# Designing a minibinder against a DOMON-like domain

The binder covers a surface of exposed strand, neighbouring loops and a short stretch of helix on a DOMON-like domain-containing protein from Gammaproteobacteria.

Target sequence: MNLSLLPFRPVKYIEDIFCTVIVGSKGKIVSICYNIKGGIENIYWPKKMNPEHGDNELWRSTCFECFIGSSCTPEYYEYNQSPDGDSACYKFSDYRNRQSAFDRPSDYAFSLTADEYECHARIDIPSPYTLPFYLGLAVIIKDRRNELHYFGLSHPNDAPDFHLRSHQKLIVKDVI

Starting binder, 64 residues: RMRYDIFPKGDKLMVRVFFKKGGKFVEKEVDIDNKDESEKLLKELDVPGSKSSAVIKMLRDLFL

The two are predicted to dock like this:
Amino acid sequence: MNLSLLPFRPVKYIEDIFCTVIVGSKGKIVSICYNIKGGIENIYWPKKMNPEHGDNELWRSTCFECFIGSSCTPEYYEYNQSPDGDSACYKFSDYRNRQSAFDRPSDYAFSLTADEYECHARIDIPSPYTLPFYLGLAVIIKDRRNELHYFGLSHPNDAPDFHLRSHQKLIVKDVI
Amino acid sequence: RMRYDIFPKGDKLMVRVFFKKGGKFVEKEVDIDNKDESEKLLKELDVPGSKSSAVIKMLRDLFL
Repeated sequence: MNLSLLPFRPVKYIEDIFCTVIVGSKGKIVSICYNIKGGIENIYWPKKMNPEHGDNELWRSTCFECFIGSSCTPEYYEYNQSPDGDSACYKFSDYRNRQSAFDRPSDYAFSLTADEYECHARIDIPSPYTLPFYLGLAVIIKDRRNELHYFGLSHPNDAPDFHLRSHQKLIVKDVI
Repeated sequence: RMRYDIFPKGDKLMVRVFFKKGGKFVEKEVDIDNKDESEKLLKELDVPGSKSSAVIKMLRDLFL
């Protein structure tokens, strides 16, 4: 499945951001490849240096995000991945009502490939829910002027909001 | 052209760089958390006249 991530406000040096999504093993594994084309020199890539990564700090820089939500309750999980290898995961009982934070689930995997033209980041997430479930996808880009840019599946509101299920995709079966 | 991968290897996260040396393409691999090896590799890559400045800039962000 190929899903475009739309900028909240246009960013002229980014050519394209899109996700390739695979859902396998009857919804047990979600694999997301985030693809960034163009603008690589303009993107700030976080440094591997700070042992004090707090539960909300990853989104303050360039970050890959995934949301997996229950189809039956308002409960959901947020998975944040820094390109430097650090990750942060959160469980929510309702819209923005955070219950807990943790590093990452067992069997979570991260890898990345980059050159001068493009970056491909992959995360493999064991799903906390059986099918069907909601899938939300976002990329936050910090530029070298310290400005944040938000890319998501949709932006119907006046501010970026990736936690809203109306901005997410319902996955009902495995995806190849 | 120069590219790099970040990938898990056991309990470590590795960086592998593909680049040209002595007219041939080679690869070198370092633990992302090994400061000495990462800086040494970065100095090997960042030579005058390099046409891979974007990748070198990304690796400087990652290692330094």

Binder Y4 and I6, in strand 1, form backbone hydrogen bonds with target A114 and L112, while binder helix 2 lies against target I40, E41, W45 and R144. All structures and outcomes here are computed, with no affinity measurements behind them. Each trial makes one or more swaps in the parent, the best binder so far.

## Trial 1

Binder R1 contacts target Y117, binder M58 meets target I40 and W45, and binder S52 and L64 graze the surface. What follows from R to K at position 1, S to H at 52, M to V at 58 and L to D at 64?

Prediction: A large predicted loss. No reliable pose emerges, so contacts cannot identify the cause.

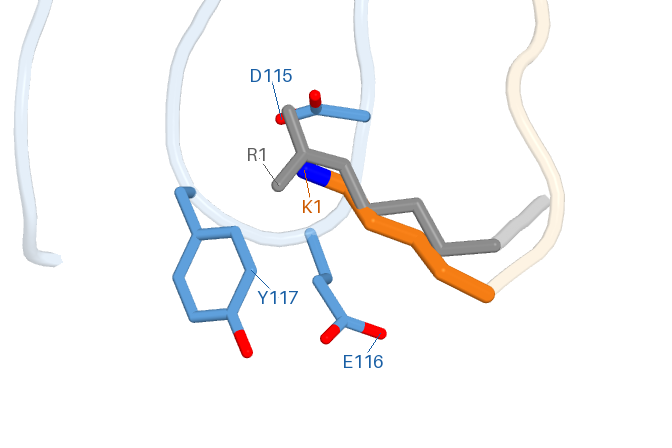
R to K at position 1, overlaid on the parent's pose, with the old side chain gray, the new orange, and target D115, E116 and Y117 blue. Here and below, any dashes link polar atoms that lie close in one sampled model; the text counts only contacts that most of the models share.

## Trial 2

Binder M2, in a loop, brushes target D115 and E116. What does M to P at position 2 do?

Prediction: The swap is predicted to be beneficial and is kept. Proline rests on target E116, and binder L62 gains a backbone hydrogen bond with target K48. Proline's rigidity may steady the entry into strand 1.

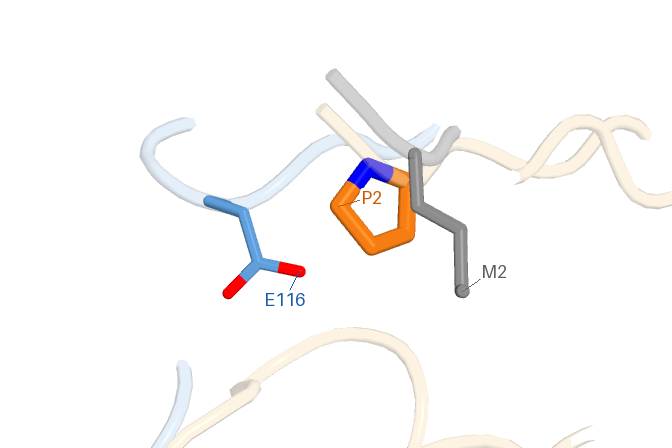
M to P at position 2, with target E116.

## Trial 3

Binder N34 and K35 lie by target M49, binder A54 meets target E41 and E116, and binder K57 touches target R144. How do N to E at position 34, K to Q at 35, A to E at 54 and K to R at 57 fare?

Prediction: Predicted affinity is far lower, with no dependable pose. Glutamate between two target acids may be repelled, though no swap is isolated.

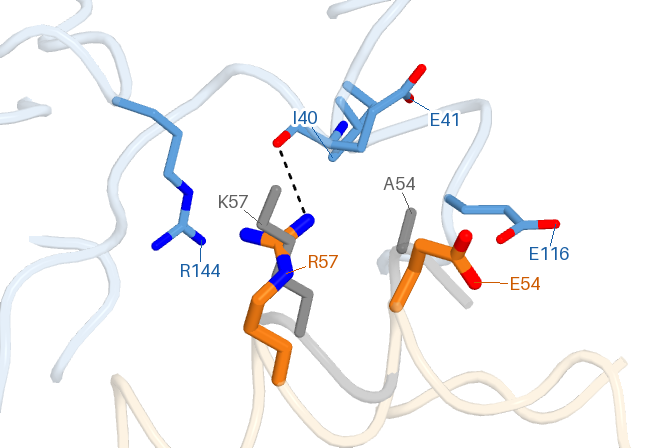
A to E at position 54 and K to R at 57, with target E41, E116 and R144.

## Trial 4

The binder's terminal L64 hydrogen-bonds through its backbone to target K47. Does L to Q at position 64 matter?

Prediction: It is predicted to weaken binding. Glutamine only grazes target K47, and binder L62 loses its backbone bond to target K48, suggesting a looser tail.

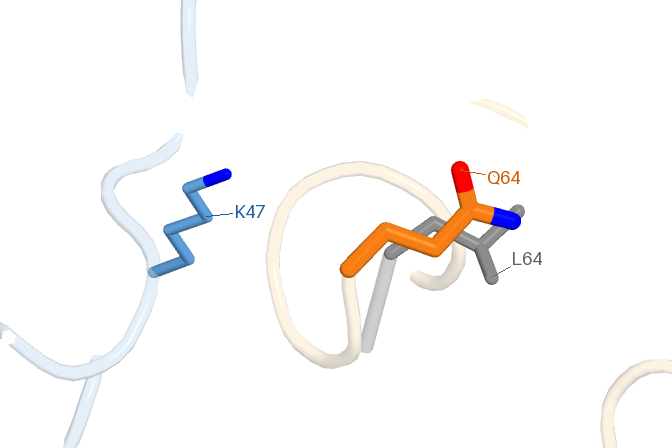
L to Q at position 64, with target K47.

## Trial 5

Binder Y4 lies against target L112 and A114. What follows from Y to A at position 4?

Prediction: A large predicted gain, giving a new parent. Alanine keeps the backbone bond to target A114, while binder D61 gains contact with target Y44 and a hydrogen bond to the target W45 backbone. Removing the ring may let helix 2 settle better.

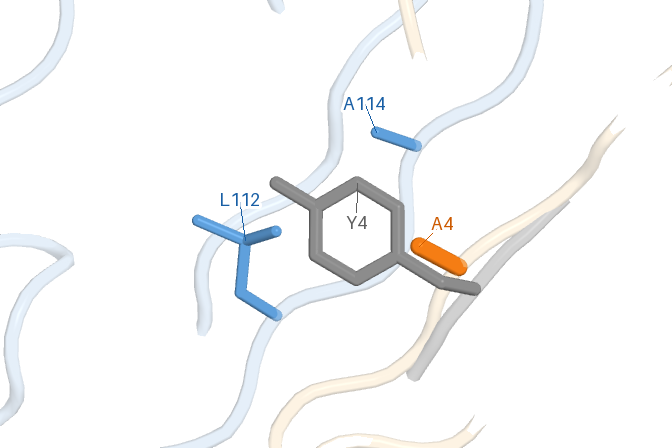
Y to A at position 4, with target L112 and A114.

## Trial 6

Binder R3, A4 and V55 lie along target A114 to E116, and binder M58 touches target W45 and A114. What comes of R to H at position 3, A to V at 4, V to S at 55 and M to I at 58?

Prediction: The variant is far inferior by the score. Strand pairing persists, but binder S55 has no stable contact and binder I58 misses target A114. Poorer helix packing may contribute.

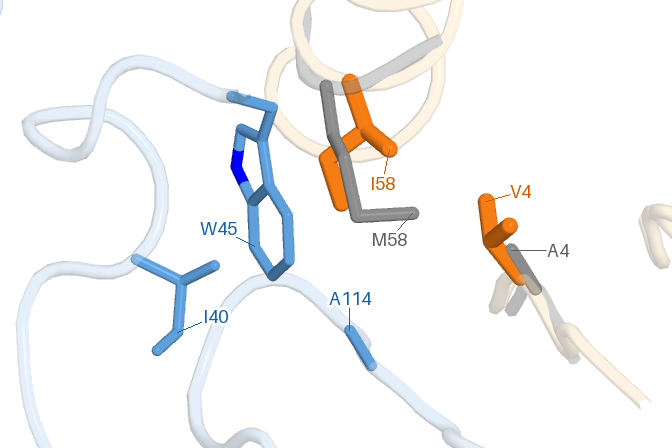
M to I at position 58 and A to V at 4, with target I40, W45 and A114.

## Trial 7

Binder D5, in strand 1, skims target L112 and T113. How does D to L at position 5 fare?

Prediction: Predicted affinity is lower. Leucine also only skims them, and some contacts with target K48 and M49 disappear. The added hydrophobic surface probably finds little to bury against.

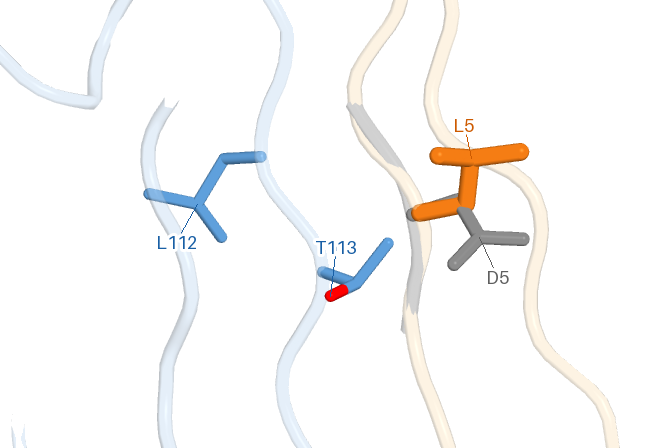
D to L at position 5, with target L112 and T113.

## Trial 8

Binder A54, in helix 2, sits against target I40, E41 and E116. What does A to K at position 54 do?

Prediction: It is predicted to be strongly deleterious. Lysine forms a salt bridge with target E41, but binder L62 and F63 lose contacts with target M49. Its bulk may shift the helix, outweighing the charge match.

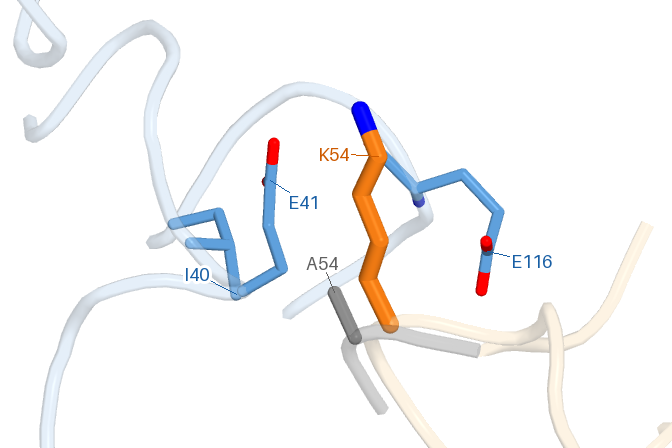
A to K at position 54, with target I40, E41 and E116.

## Trial 9

Binder K57, in helix 2, touches target R144, another positive residue. What follows from K to L at position 57?

Prediction: A predicted loss. Leucine contacts target E41 and R144, while the binder's tail loses contacts with target M49. Lysine's charge may suit the nearby acid, target E41, enough to offset any repulsion.

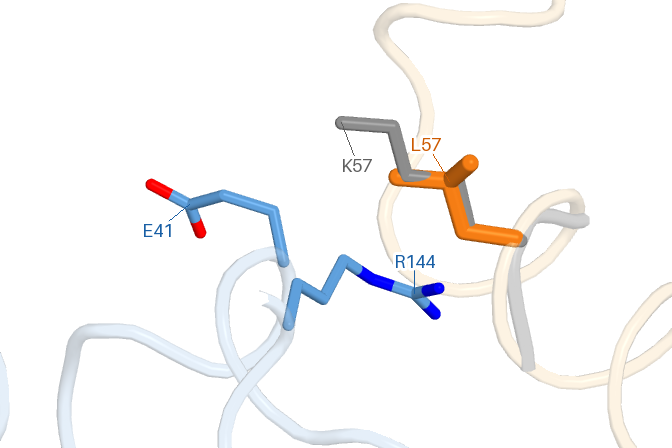
K to L at position 57, with target E41 and R144.

## Trial 10

Binder L13, in strand 2, touches target F110; binder K35 and S38, in helix 1, lie by target M49; binder L62 meets target K48, M49 and D84. How do L to W at position 13, K to H at 35, S to W at 38 and L to M at 62 fare?

Prediction: Together they are predicted to weaken binding. The tryptophans add contacts with target G85 and M49, and the other two residues keep their partners, so the contacts leave this unexplained.

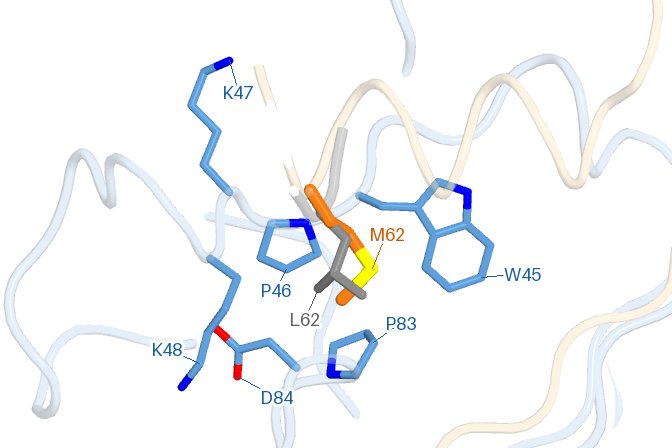
L to M at position 62, with target W45, K48 and D84.

## Trial 11

Binder A54 contacts target I40 and E41, and its backbone bonds to target E116. What about A to Y at position 54?

Prediction: Predicted affinity is much lower. Tyrosine additionally reaches target W45, A114 and D115, but binder S53 loses its hydrogen bond to target E116 and binder L13 leaves target F110. Crowding is again plausible.

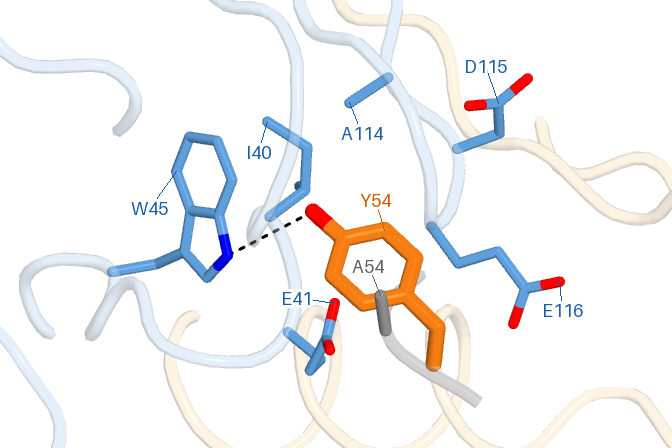
A to Y at position 54, with target I40, E41, W45 and E116.

## Trial 12

Binder R3, in strand 1, lightly touches target A114 and D115. What does R to G at position 3 do?

Prediction: It is predicted to be deleterious. Local contact stays faint, while some contacts with target K48 and M49 vanish. Flexible glycine may destabilize the strand.

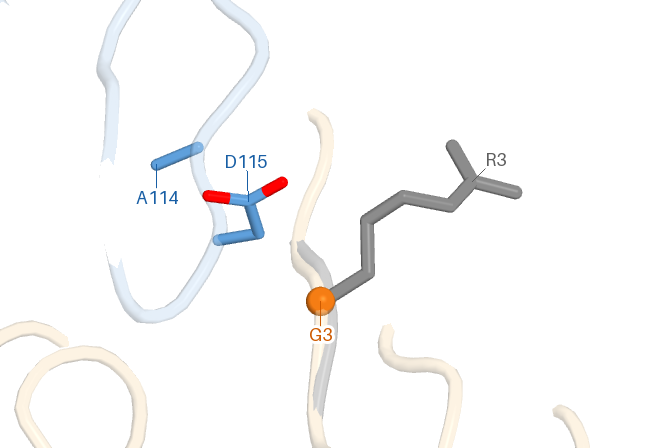
R to G at position 3, with target A114 and D115.

## Trial 13

Binder R3 and N34 graze the target, binder M58 and D61 rest on target W45, and the aspartate forms a salt bridge with target R144. What comes of R to H at position 3, N to S at 34, M to V at 58 and D to Y at 61?

Prediction: A large predicted loss, without a reliable pose. Removing the salt bridge and shortening residue 58 are plausible causes that cannot be separated here.

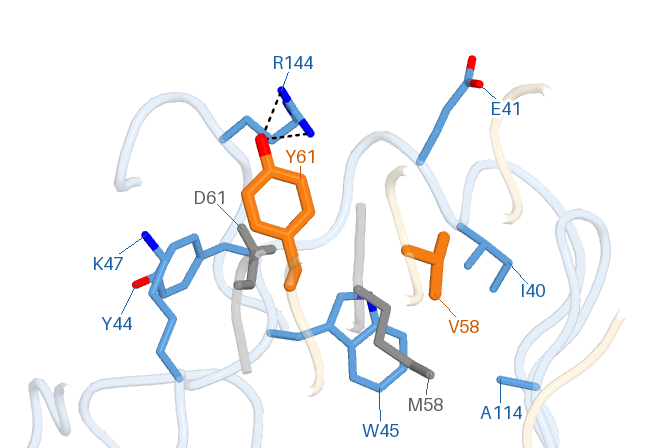
D to Y at position 61 and M to V at 58, with target Y44, W45 and R144.

## Trial 14

Binder E39 and P48 lack stable target contacts, binder K57 touches target R144, and binder L62 meets target K48, M49 and D84. How do E to S at position 39, P to A at 48, K to L at 57 and L to I at 62 fare?

Prediction: The variant is inferior by the score. Isoleucine keeps the backbone bond to target K48 but loses target M49 and D84. The position 57 swap, unfavorable alone, may also contribute.

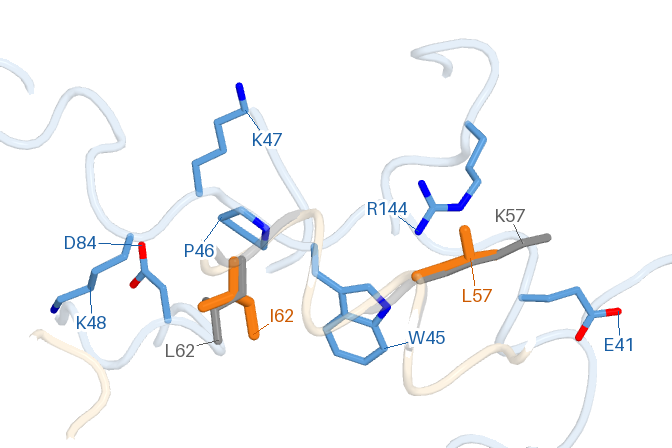
L to I at position 62 and K to L at 57, with target K48, D84 and R144.

## Trial 15

Binder M58, in helix 2, lies against target W45 and A114. What follows from M to W at position 58?

Prediction: It is predicted to weaken binding greatly. Tryptophan also reaches target L112, but contacts with target K48 and M49 are lost elsewhere. The rigid ring may fit less well than flexible methionine.

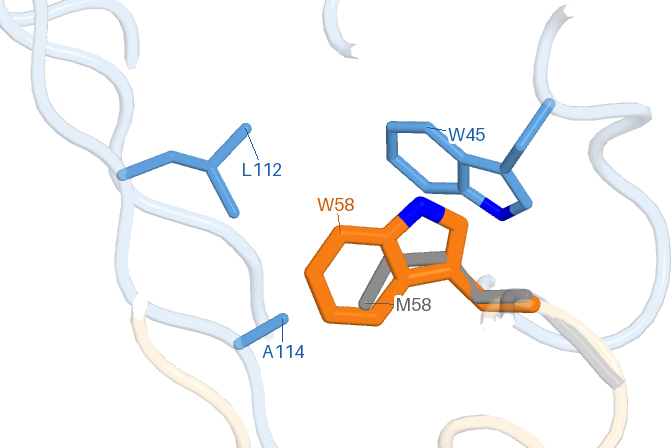
M to W at position 58, with target W45, L112 and A114.

## Trial 16

Binder P8, in strand 1, grazes target F110 and S111; binder I32 and L62 both meet target K48 and D84; binder E44 has no stable contact. What comes of P to E at position 8, I to M at 32, E to D at 44 and L to M at 62?

Prediction: Predicted affinity is higher, and all four are kept. Binder E8 forms a salt bridge with target R104 and hydrogen-bonds to the target F110 backbone. Binder M62 contacts target W45, P83 and D84, and binder M32 retains target K48. The new polar bonds may help, but no swap earns sole credit.

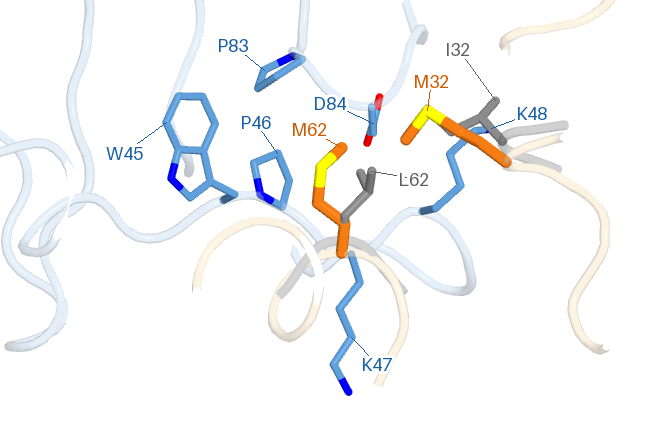
L to M at position 62 and I to M at 32, with target W45, K48, P83 and D84.

## What this target wants

The best design, far superior to the start by the score, carries the swaps of trials 2, 5 and 16: RPRADIFEKGDKLMVRVFFKKGGKFVEKEVDMDNKDESEKLLKDLDVPGSKSSAVIKMLRDMFL

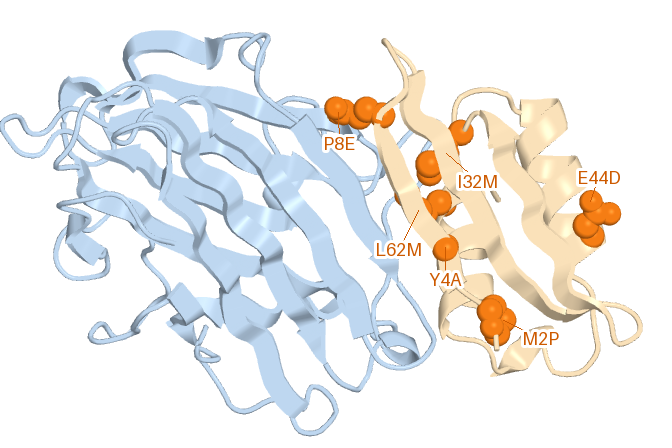
The final complex, with the target pale blue, the binder pale orange and side chains changed from the start as orange spheres.

The predictions favor a binder strand paired with target L112 and A114 through binder I6 and a small A4, with proline at position 2. Glutamate at 8, facing target R104, and methionine at 32 and 62 have support only as part of a group.

On helix 2, they favor small A54, positive K57, flexible M58 against target W45, and acidic D61 beside target R144, though position 61 is never varied alone. The binder's tail holds target K47 and K48 through its backbone.

They disfavor bulk at binder positions 4 and 54, tryptophan at 58, glycine at 3, leucine at 5 or 57, and glutamine at 64. Extra local contacts often come with losses elsewhere, so the whole modelled interface has to be weighed.